# Designing a minibinder against a lasso peptide B2 protein

A phenylalanine near the start of a short helix is the landmark of this site, a large aromatic side chain close to a β-sheet surface rich in small and aliphatic residues. It belongs to our target, the lasso peptide biosynthesis B2 protein from Bacillaceae. All structures and outcomes here come from computational prediction rather than measurement, so real binding may differ.

Target sequence: MHNVKLFILLNSEAKIRLLEAFFCLGWGRILKALPFAMVSPLLGNQSEETSSQITEKNIHVLKHISESIEIMSRYTPWDSQCLVKAIAGQKMLRRRHMESTLYLGTAKDANDELIAHSWLRSGSYYVTGKAGMRKFTVVATFAMRTNSGKSVGDYHG

Starting binder, 65 residues: NDDEDDEGLTPEERLKKRARRRAQRWLRKKIMKRYRAATGEEISDEELDAMITKAELLQYLWNQL

Predicted structure:
């Protein structure tokens, strides 16, 4: 009830952004349920990275997207872990014609078992999954570019 | 159950093993076809094995996330 009251008081752009994040997390959860080989073409160009350059205008957009995903991930009825968050962020950025790089990394935990993490970068800003990412070795990158024309990221399906 | 730790594979485990082998053969064929279409050349056995190993690792990490 308190969270519904806070939502109502937000301006319309913030409300729309939070609703968008909720449905984009749902999209990420759907893709997570599919085999990697089926999803990887949808994430962009494998083994590539986008530019690290950013403008002041874009940083505010990136911060808003990051916050919206973090807030709404707590309210989804499905598990919205780091991969789901990264895919959601990528979708939100693509809808705004902003490029991004999605990362998959691996590390060993205290029990010497292999663990994984995923994070998303646009320009010099880490939109999702920044916490703890430096402990992971990058094993895959996916560049989603806006100027590729008929890139893998423009797939319809 | 626990008493079967040193025994051979169960029927369910054997079925899963066959499914994994079939999936790997399918993946090899798919990679070979895509490589040929993109480059006009046949992929080397060493490069194919490396791509299969990476694809399997990525699928494993994907399943954990």
């Amino acid at each position: 009830m308190h969270n519904v009251k806070l939502f109502i008081l937000l301006n319309s752009e913030a409300k729309i952004r939070l609703l968008e994040a909720f449905f984009c997390l749902g999209w990420g959860r759907i893709l997570k349920a599919l085999p990697f080989a089926m999803v990887s073409p949808l994430l962009g160009n494998q083994s590539e990275e986008t530019s690290s350059q950013i403008t002041e205008k874009n940083i505010h957009v990136l911060k808003h997207i990051s916050e919206s995903i973090e807030i709404m991930s707590r309210y989804t009825p499905w598990d919205s872990q780091c991969l789901v968050k990264a895919i959601a962020g990528q979708k939100m950025l693509r809808r705004r014609h902003m490029e991004s790089t999605l990362y998959l990394g691996t590390a060993k935990d205290a029990n010497d078992e292999l663990i994984a993490h995923s994070w998303l970068r646009s320009g010099s800003y880490y939109v999702t999954g920044k916490a703890g990412m430096r402990k992971f070795t990058v094993v895959a990158t996916f560049a989603m570019r806006t100027n590729s024309g008929k890139s893998v990221g423009d797939y319809h399906g | 159950n626990d008493d079967e730790d040193d025994e051979g594979l169960t029927p369910e485990e054997r079925l899963k093993k066959r499914a994994r082998r079939r999936a790997q053969r399918w993946l090899r064929k798919k990679i070979m076809k895509r490589y040929r279409a993109a480059t006009g050349e046949e992929i080397s056995d060493e490069e194919l094995d490396a791509m299969i190993t990476k694809a399997e690792l990525l699928q494993y990490l994907w399943n954990q996330l």

The binder initially engages through helix 3 and its C-terminus. Its L58, Q59 and W62 surround that phenylalanine, target F36, while its Y60, L61, Q64 and L65 meet the strand running through target L114 and A116. Each trial makes substitutions in the running best, initially this design.

## 1. L57I and Y60M

For the L57I/Y60M variant, we'd expect binding on par with the running best's. Binder Y60 rests against target L114 and L57 grazes it, while neither replacement keeps a steady contact. These helix 3 contacts seem to contribute little, and the starting design stays.

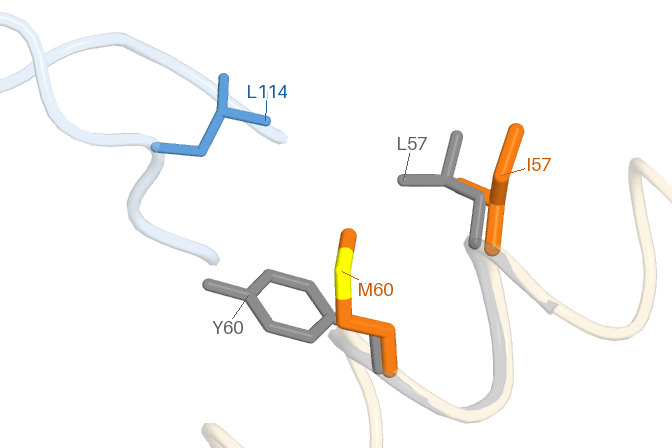
Y60M and L57I near target L114, with old side chains in gray, new ones in orange and target residues in blue. Throughout, dashed lines are the polar contacts of just the one model drawn; some don't hold up in repeat predictions, and the text doesn't count them.

## 2. Q24F, A55S and E56D

The complex bearing Q24F, A55S and E56D is likely tighter than with the running best. In helix 1, Q24 has no steady partner, but F24 lies against target V139. In helix 3, S55 brushes target F36, and position 56 stays out of contact.

The binder also shifts. Its A23, W26 and L27 now meet target T137, K108 and L114 respectively, while L58 leaves target V139 and L61 leaves target T106. Recruiting helix 1 as a second, largely nonpolar surface plausibly explains the gain, though no substitution is isolated. All three carry forward.

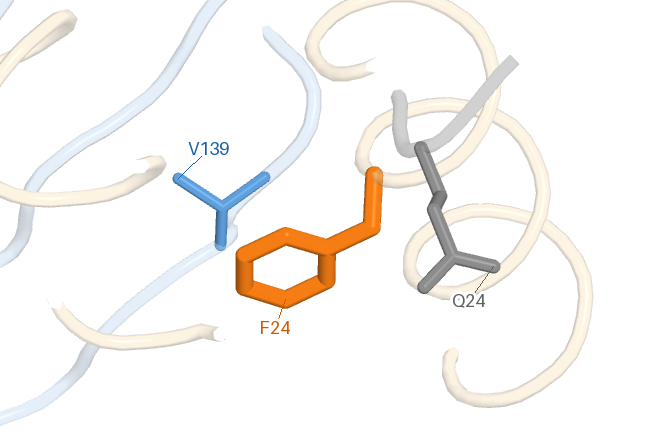
Q24F beside target V139, with the old binder laid onto the new pose.

## 3. F24A and W62V

Our calculations indicate that F24A with W62V strongly disfavors complex formation, leaving no reliable binding mode. In the running best, binder W62 nestles among target K32, F36, V39, L43 and L83 and hydrogen bonds to the backbone at K32 and L34. Valine has neither its reach nor its ring NH, and alanine removes the ring that covers target V139. Either loss could matter.

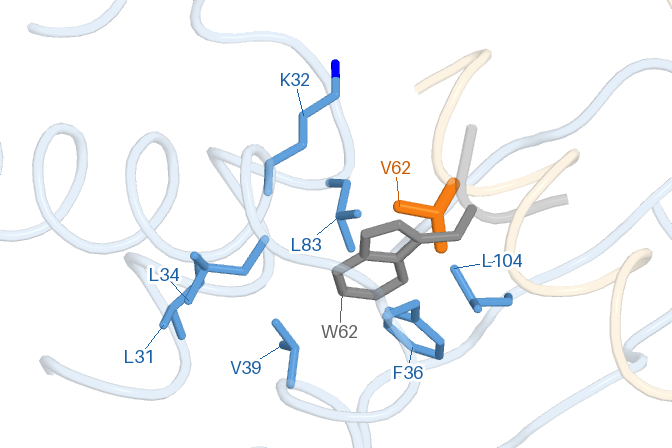
W62V among target K32, L34, F36, V39 and L83.

## 4. K30L and I31V

After K30L and I31V, the binder is predicted to hold the target more tightly than the running best does. In helix 1, K30 hydrogen bonds to the backbone of target D112, whereas L30 leans on target L114. Position 31 makes no steady contact either way. Binder L61 also gains target L114, and W62 gains target L104. Better nonpolar packing may outweigh the lost hydrogen bond, and both substitutions are kept.

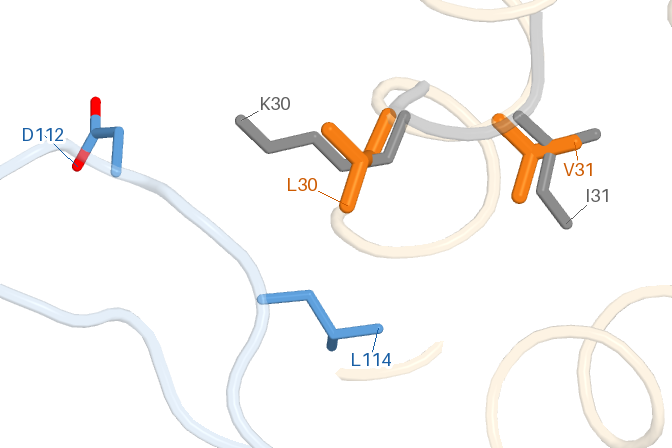
K30L and I31V near target D112 and L114.

## 5. Y60H and W62F

For the Y60H/W62F variant, we'd expect far weaker binding than the running best's, and the model cannot place it reliably. Phenylalanine keeps position 62 aromatic but is smaller and cannot donate a hydrogen bond to the target backbone. Histidine alters the ring beside target L114. Since Y60 is replaceable in trial 1, suspicion falls mainly on W62F.

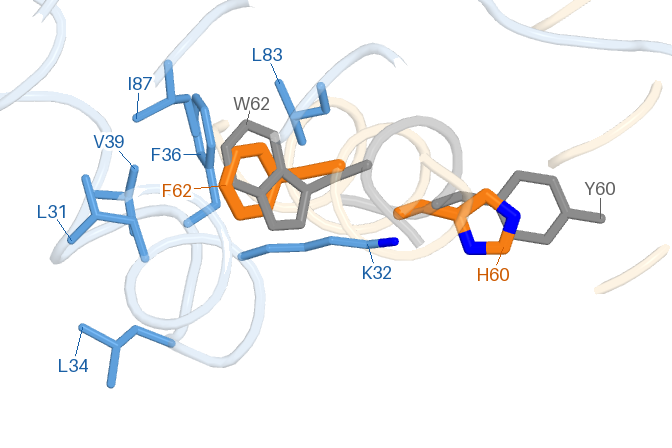
W62F and Y60H, with target K32, L34, F36, V39 and L83.

## 6. L58W and Q59L

The complex bearing L58W and Q59L is likely looser than with the running best. Tryptophan at 58 keeps target F36 but trades A140 for V139. Binder Q59 lies against target P35 and F36 and hydrogen bonds to the F36 backbone, while leucine makes no steady contact.

The pose shifts, and binder K16, R20 and W26 find new hydrogen bonds, but A23, F24 and W26 lose their contacts with target T137, V139 and A107 respectively. The new bonds apparently do not repay these losses.

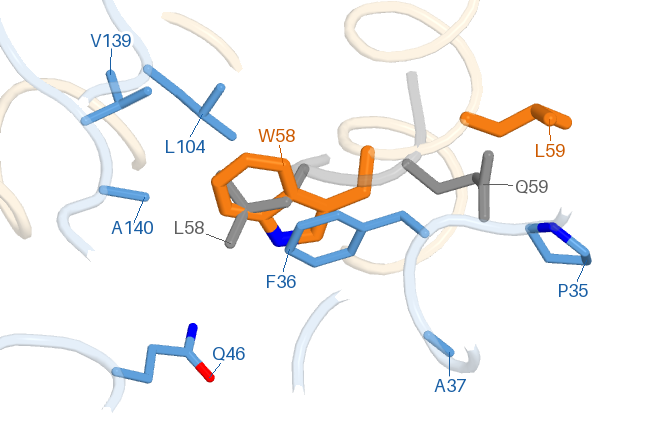
L58W and Q59L near target P35, F36, V139 and A140.

## 7. R20M and L61P

Our calculations indicate that R20M with L61P strongly disfavors binding, and no dependable placement emerges. Binder L61 covers target L114 and A116. Proline shortens that side chain and lacks the backbone NH a helix needs, so it may distort the turn carrying W62. R20M, which changes a helix 1 contact with target V139, could also contribute.

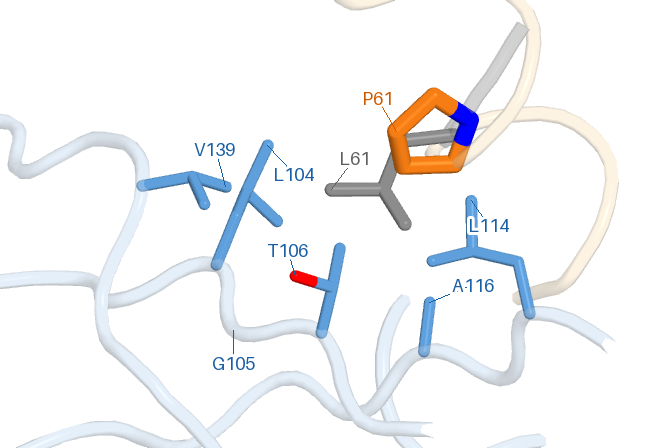
L61P facing target L104, T106, L114 and A116.

## 8. W26A and L30H

After W26A and L30H, the binder is predicted to hold on far more loosely, with its position uncertain. Binder W26 spreads over target A107, K108 and L114, a surface alanine cannot cover. Histidine also puts a polar ring where L30 meets target L114. Together they probably undermine this end of the helix 1 interface.

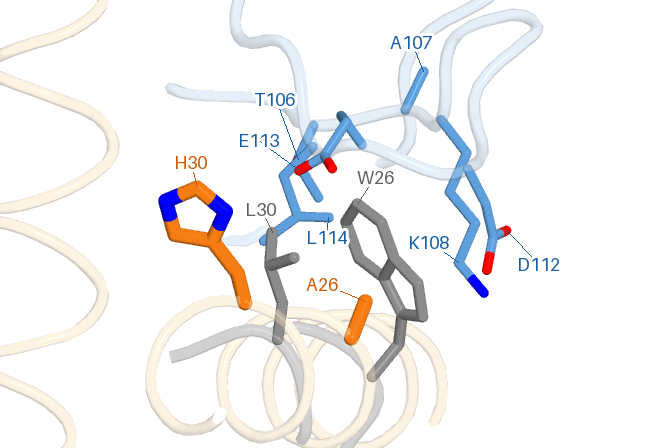
W26A and L30H near target A107, K108 and L114.

## 9. R20W, L58S and L65T

For the R20W/L58S/L65T variant, we'd expect much weaker binding, with no trustworthy complex. The binder's terminal L65 sits against target L83, A116, H117 and S118, while its backbone hydrogen bonds to target K32. Threonine offers less nonpolar surface there, as does serine in place of L58 against target F36 and A140. Tryptophan adds bulk near target V139. We cannot separate these effects.

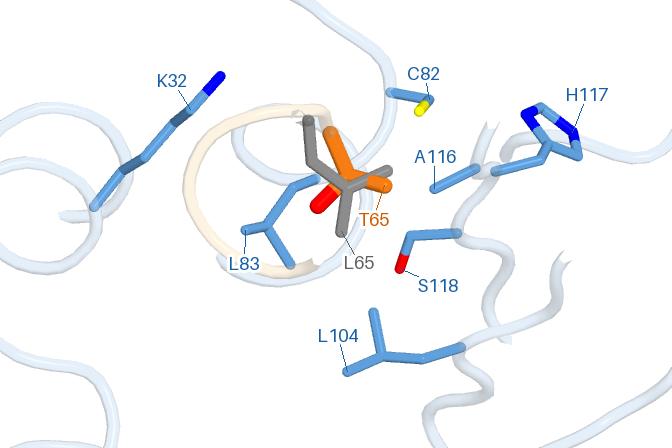
L65T beside target K32, L83, A116, H117 and S118.

## 10. R20Q, A23Q and F24V

The complex bearing R20Q, A23Q and F24V is likely far looser, and its geometry is unresolved. All three positions face one target strand, with binder A23 against T137, and R20 and F24 against V139. Glutamine may crowd the space alanine fits, while valine has less reach than phenylalanine and suits a helix poorly.

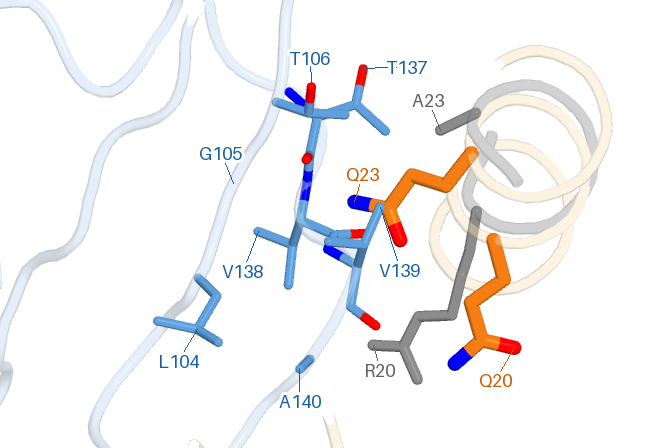
R20Q and A23Q near target T137, V138 and V139, with the variant laid onto the earlier design's pose.

## 11. A23P and Q59L

Our calculations indicate that A23P with Q59L strongly disfavors the complex, which takes no well-defined arrangement. Proline may kink helix 1 where it meets target T137, and leucine cannot make Q59's hydrogen bond to target F36. Both binding helices are thus disturbed at once.

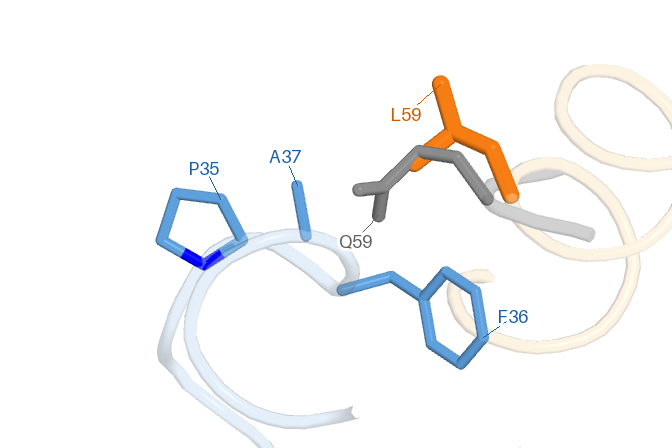
Q59L beside target P35, F36 and A37.

## 12. W26Y and S55F

After W26Y and S55F, the predicted hold is far looser, and the binder has no clear placement. Tyrosine offers a smaller ring to target A107, K108 and L114. Phenylalanine adds considerable bulk where binder S55 only skims target F36. Lost coverage, crowding or both could be responsible.

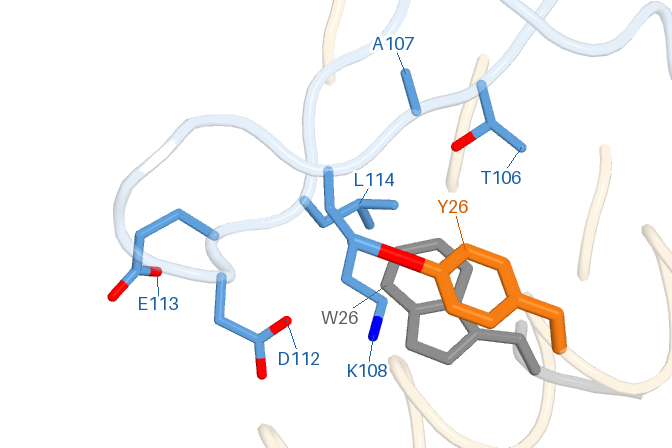
W26Y near target A107, K108 and L114.

## 13. F24L, L58R and Q59H

For the F24L/L58R/Q59H variant, we'd expect far weaker binding, again without a reliable structure. Arginine brings a charge to the nonpolar patch of target F36 and A140. Histidine may not reproduce Q59's backbone hydrogen bond, and leucine offers target V139 less surface than F24 does.

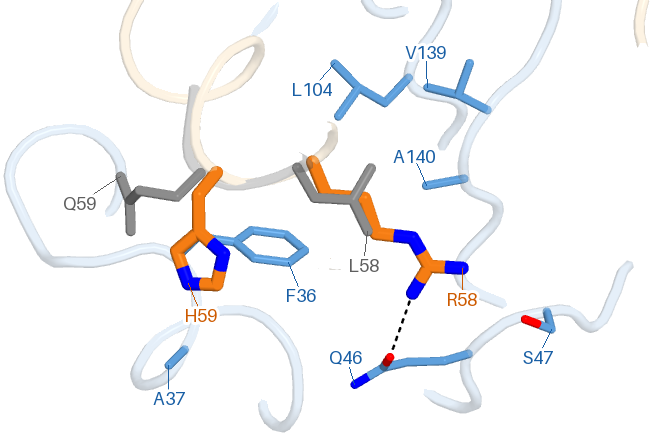
L58R and Q59H near target F36, V139 and A140.

## 14. L30G and R34E

The complex bearing L30G and R34E is likely tighter than with the running best. Glycine gives up L30's contact with target L114, and position 34, also in helix 1, has no steady partner before or after. Binder L61 moves from target L114 to L104, W26 also leaves L114, and R20 loosens against target V139.

These contacts do not explain the gain. A subtle reseating or the charge reversal might, and L30's packing is evidently dispensable here. Both substitutions carry forward.

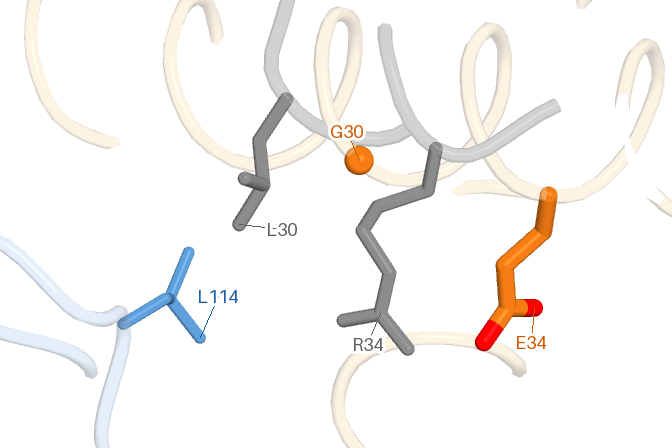
L30G and R34E, with target L114.

## 15. R20Y, Q64E and L65R

Our calculations indicate that R20Y, Q64E and L65R together strongly disfavor binding, leaving the binder's position in doubt. R20 only brushes target T137 to V139, and Q64 only grazes target L114 and A116. Binder L65 is more firmly engaged, so a charged arginine against target L83 and A116 is the likeliest problem, though it is not isolated.

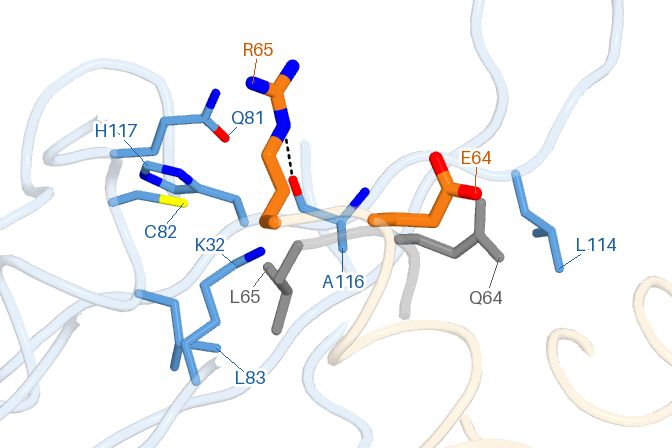
L65R and Q64E near target K32, L83, L114, A116 and H117.

## 16. R20G, L27E and Q59H

After R20G, L27E and Q59H, the binder is predicted to hold on much more loosely, in no dependable orientation. Binder L27 bridges target L114 and V139, where burying a carboxylate would be costly. Glycine may also destabilize helix 1, and histidine again replaces the glutamine bonded to target F36.

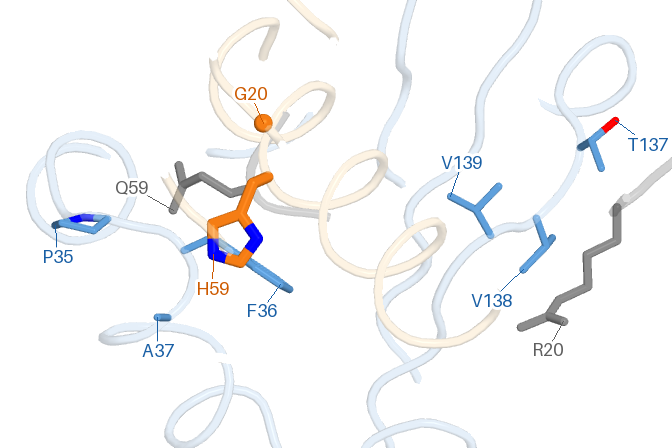
Q59H and R20G, with target P35, F36, T137 and V139.

## 17. F24L and K54A

For the F24L/K54A variant, we'd expect binding on par with the running best's, which stays. Leucine keeps only a light touch on target V139, and alanine drops helix 3's faint contact with target S47. Binder R20 gains a hydrogen bond to the V139 backbone, while Y60 leaves target L114. The ring at 24 thus seems replaceable here, which points toward positions 58 and 59 in trial 13.

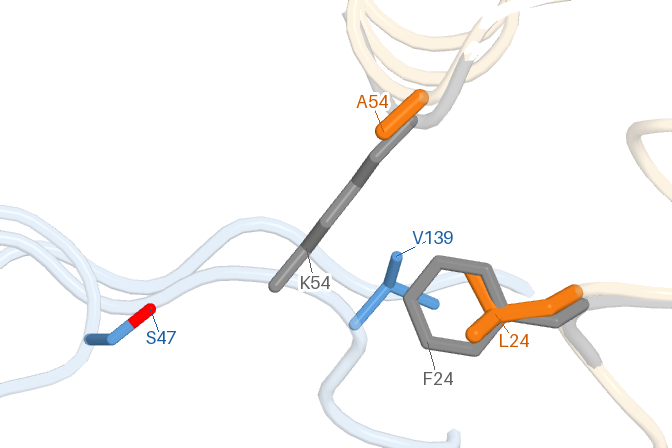
F24L and K54A near target V139 and S47.

## 18. L58A and Q64R

The complex bearing L58A and Q64R is likely looser than with the running best. Alanine still meets target F36 but no longer reaches A140, while arginine grazes target L114 and A116 just as glutamine does. Target L104 passes from binder W62 to L65. Underfilling position 58 is the simplest reading, although the added charge may matter.

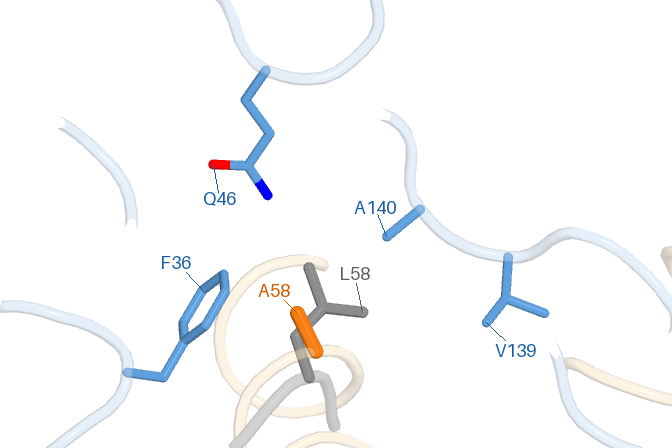
L58A beside target F36, V139 and A140.

## 19. Q59L and L65N

Our calculations indicate that Q59L with L65N strongly disfavors complex formation. Leucine at 59 still touches target F36 but loses P35 and the backbone hydrogen bond. N65 stays against target L83, A116 and H117, now as a polar amide, and the bond to target K32 disappears. Binder W26 regains target L114, but W62 loses target L104 and its hydrogen bond to L34. Disturbing residues on either side of the tryptophan may unseat it.

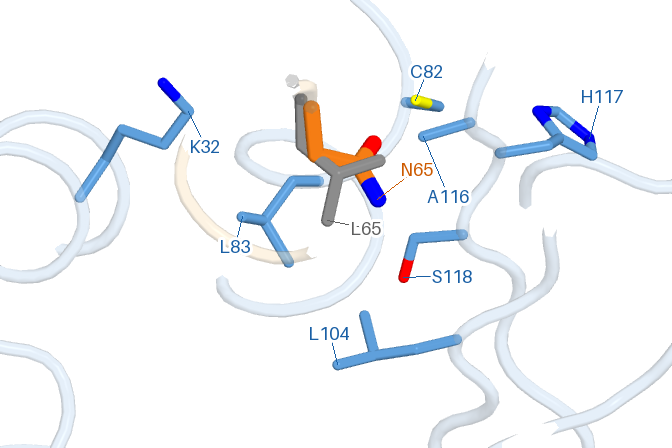
L65N beside target K32, L83, A116 and H117.

## What this target wants from a binder

The overall best comes from trial 14 and carries Q24F, K30G, I31V, R34E, A55S and E56D. Its modelled interface is confident, and it is predicted to bind far better than the starting design.

Final binder: NDDEDDEGLTPEERLKKRARRRAFRWLRKGVMKEYRAATGEEISDEELDAMITKSDLLQYLWNQL

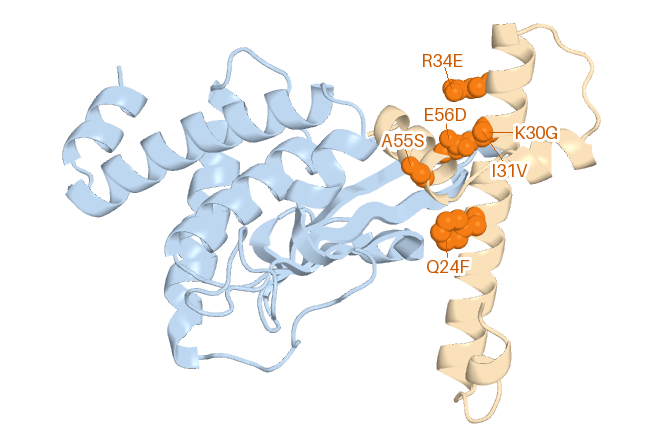
The final complex, with the target in pale blue, the binder in pale orange and side chains that differ from the start as orange spheres.

Because substitutions come in groups, preferences at single positions are inferences. The predictions favor tryptophan at binder position 62, combining nonpolar bulk around target F36, V39 and L83 with hydrogen bonding to the target backbone. Around it, they favor leucine at 58 against target F36 and A140, glutamine at 59 for the F36 backbone, leucine at 61 against target L104 and A116, and leucine at 65 against target L83, A116 and H117.

They also favor a second contact surface on helix 1, with a small alanine at 23 against target T137, phenylalanine or leucine at 24 near V139, tryptophan at 26 over A107 and K108, and leucine at 27 between L114 and V139. Binder positions 54, 57 and 60 appear more forgiving, and 30 needs no side-chain contact.

The predictions argue against proline in either binding helix, polar or charged replacements for these leucines, smaller side chains at 26 or 62, and the loss of glutamine at 59.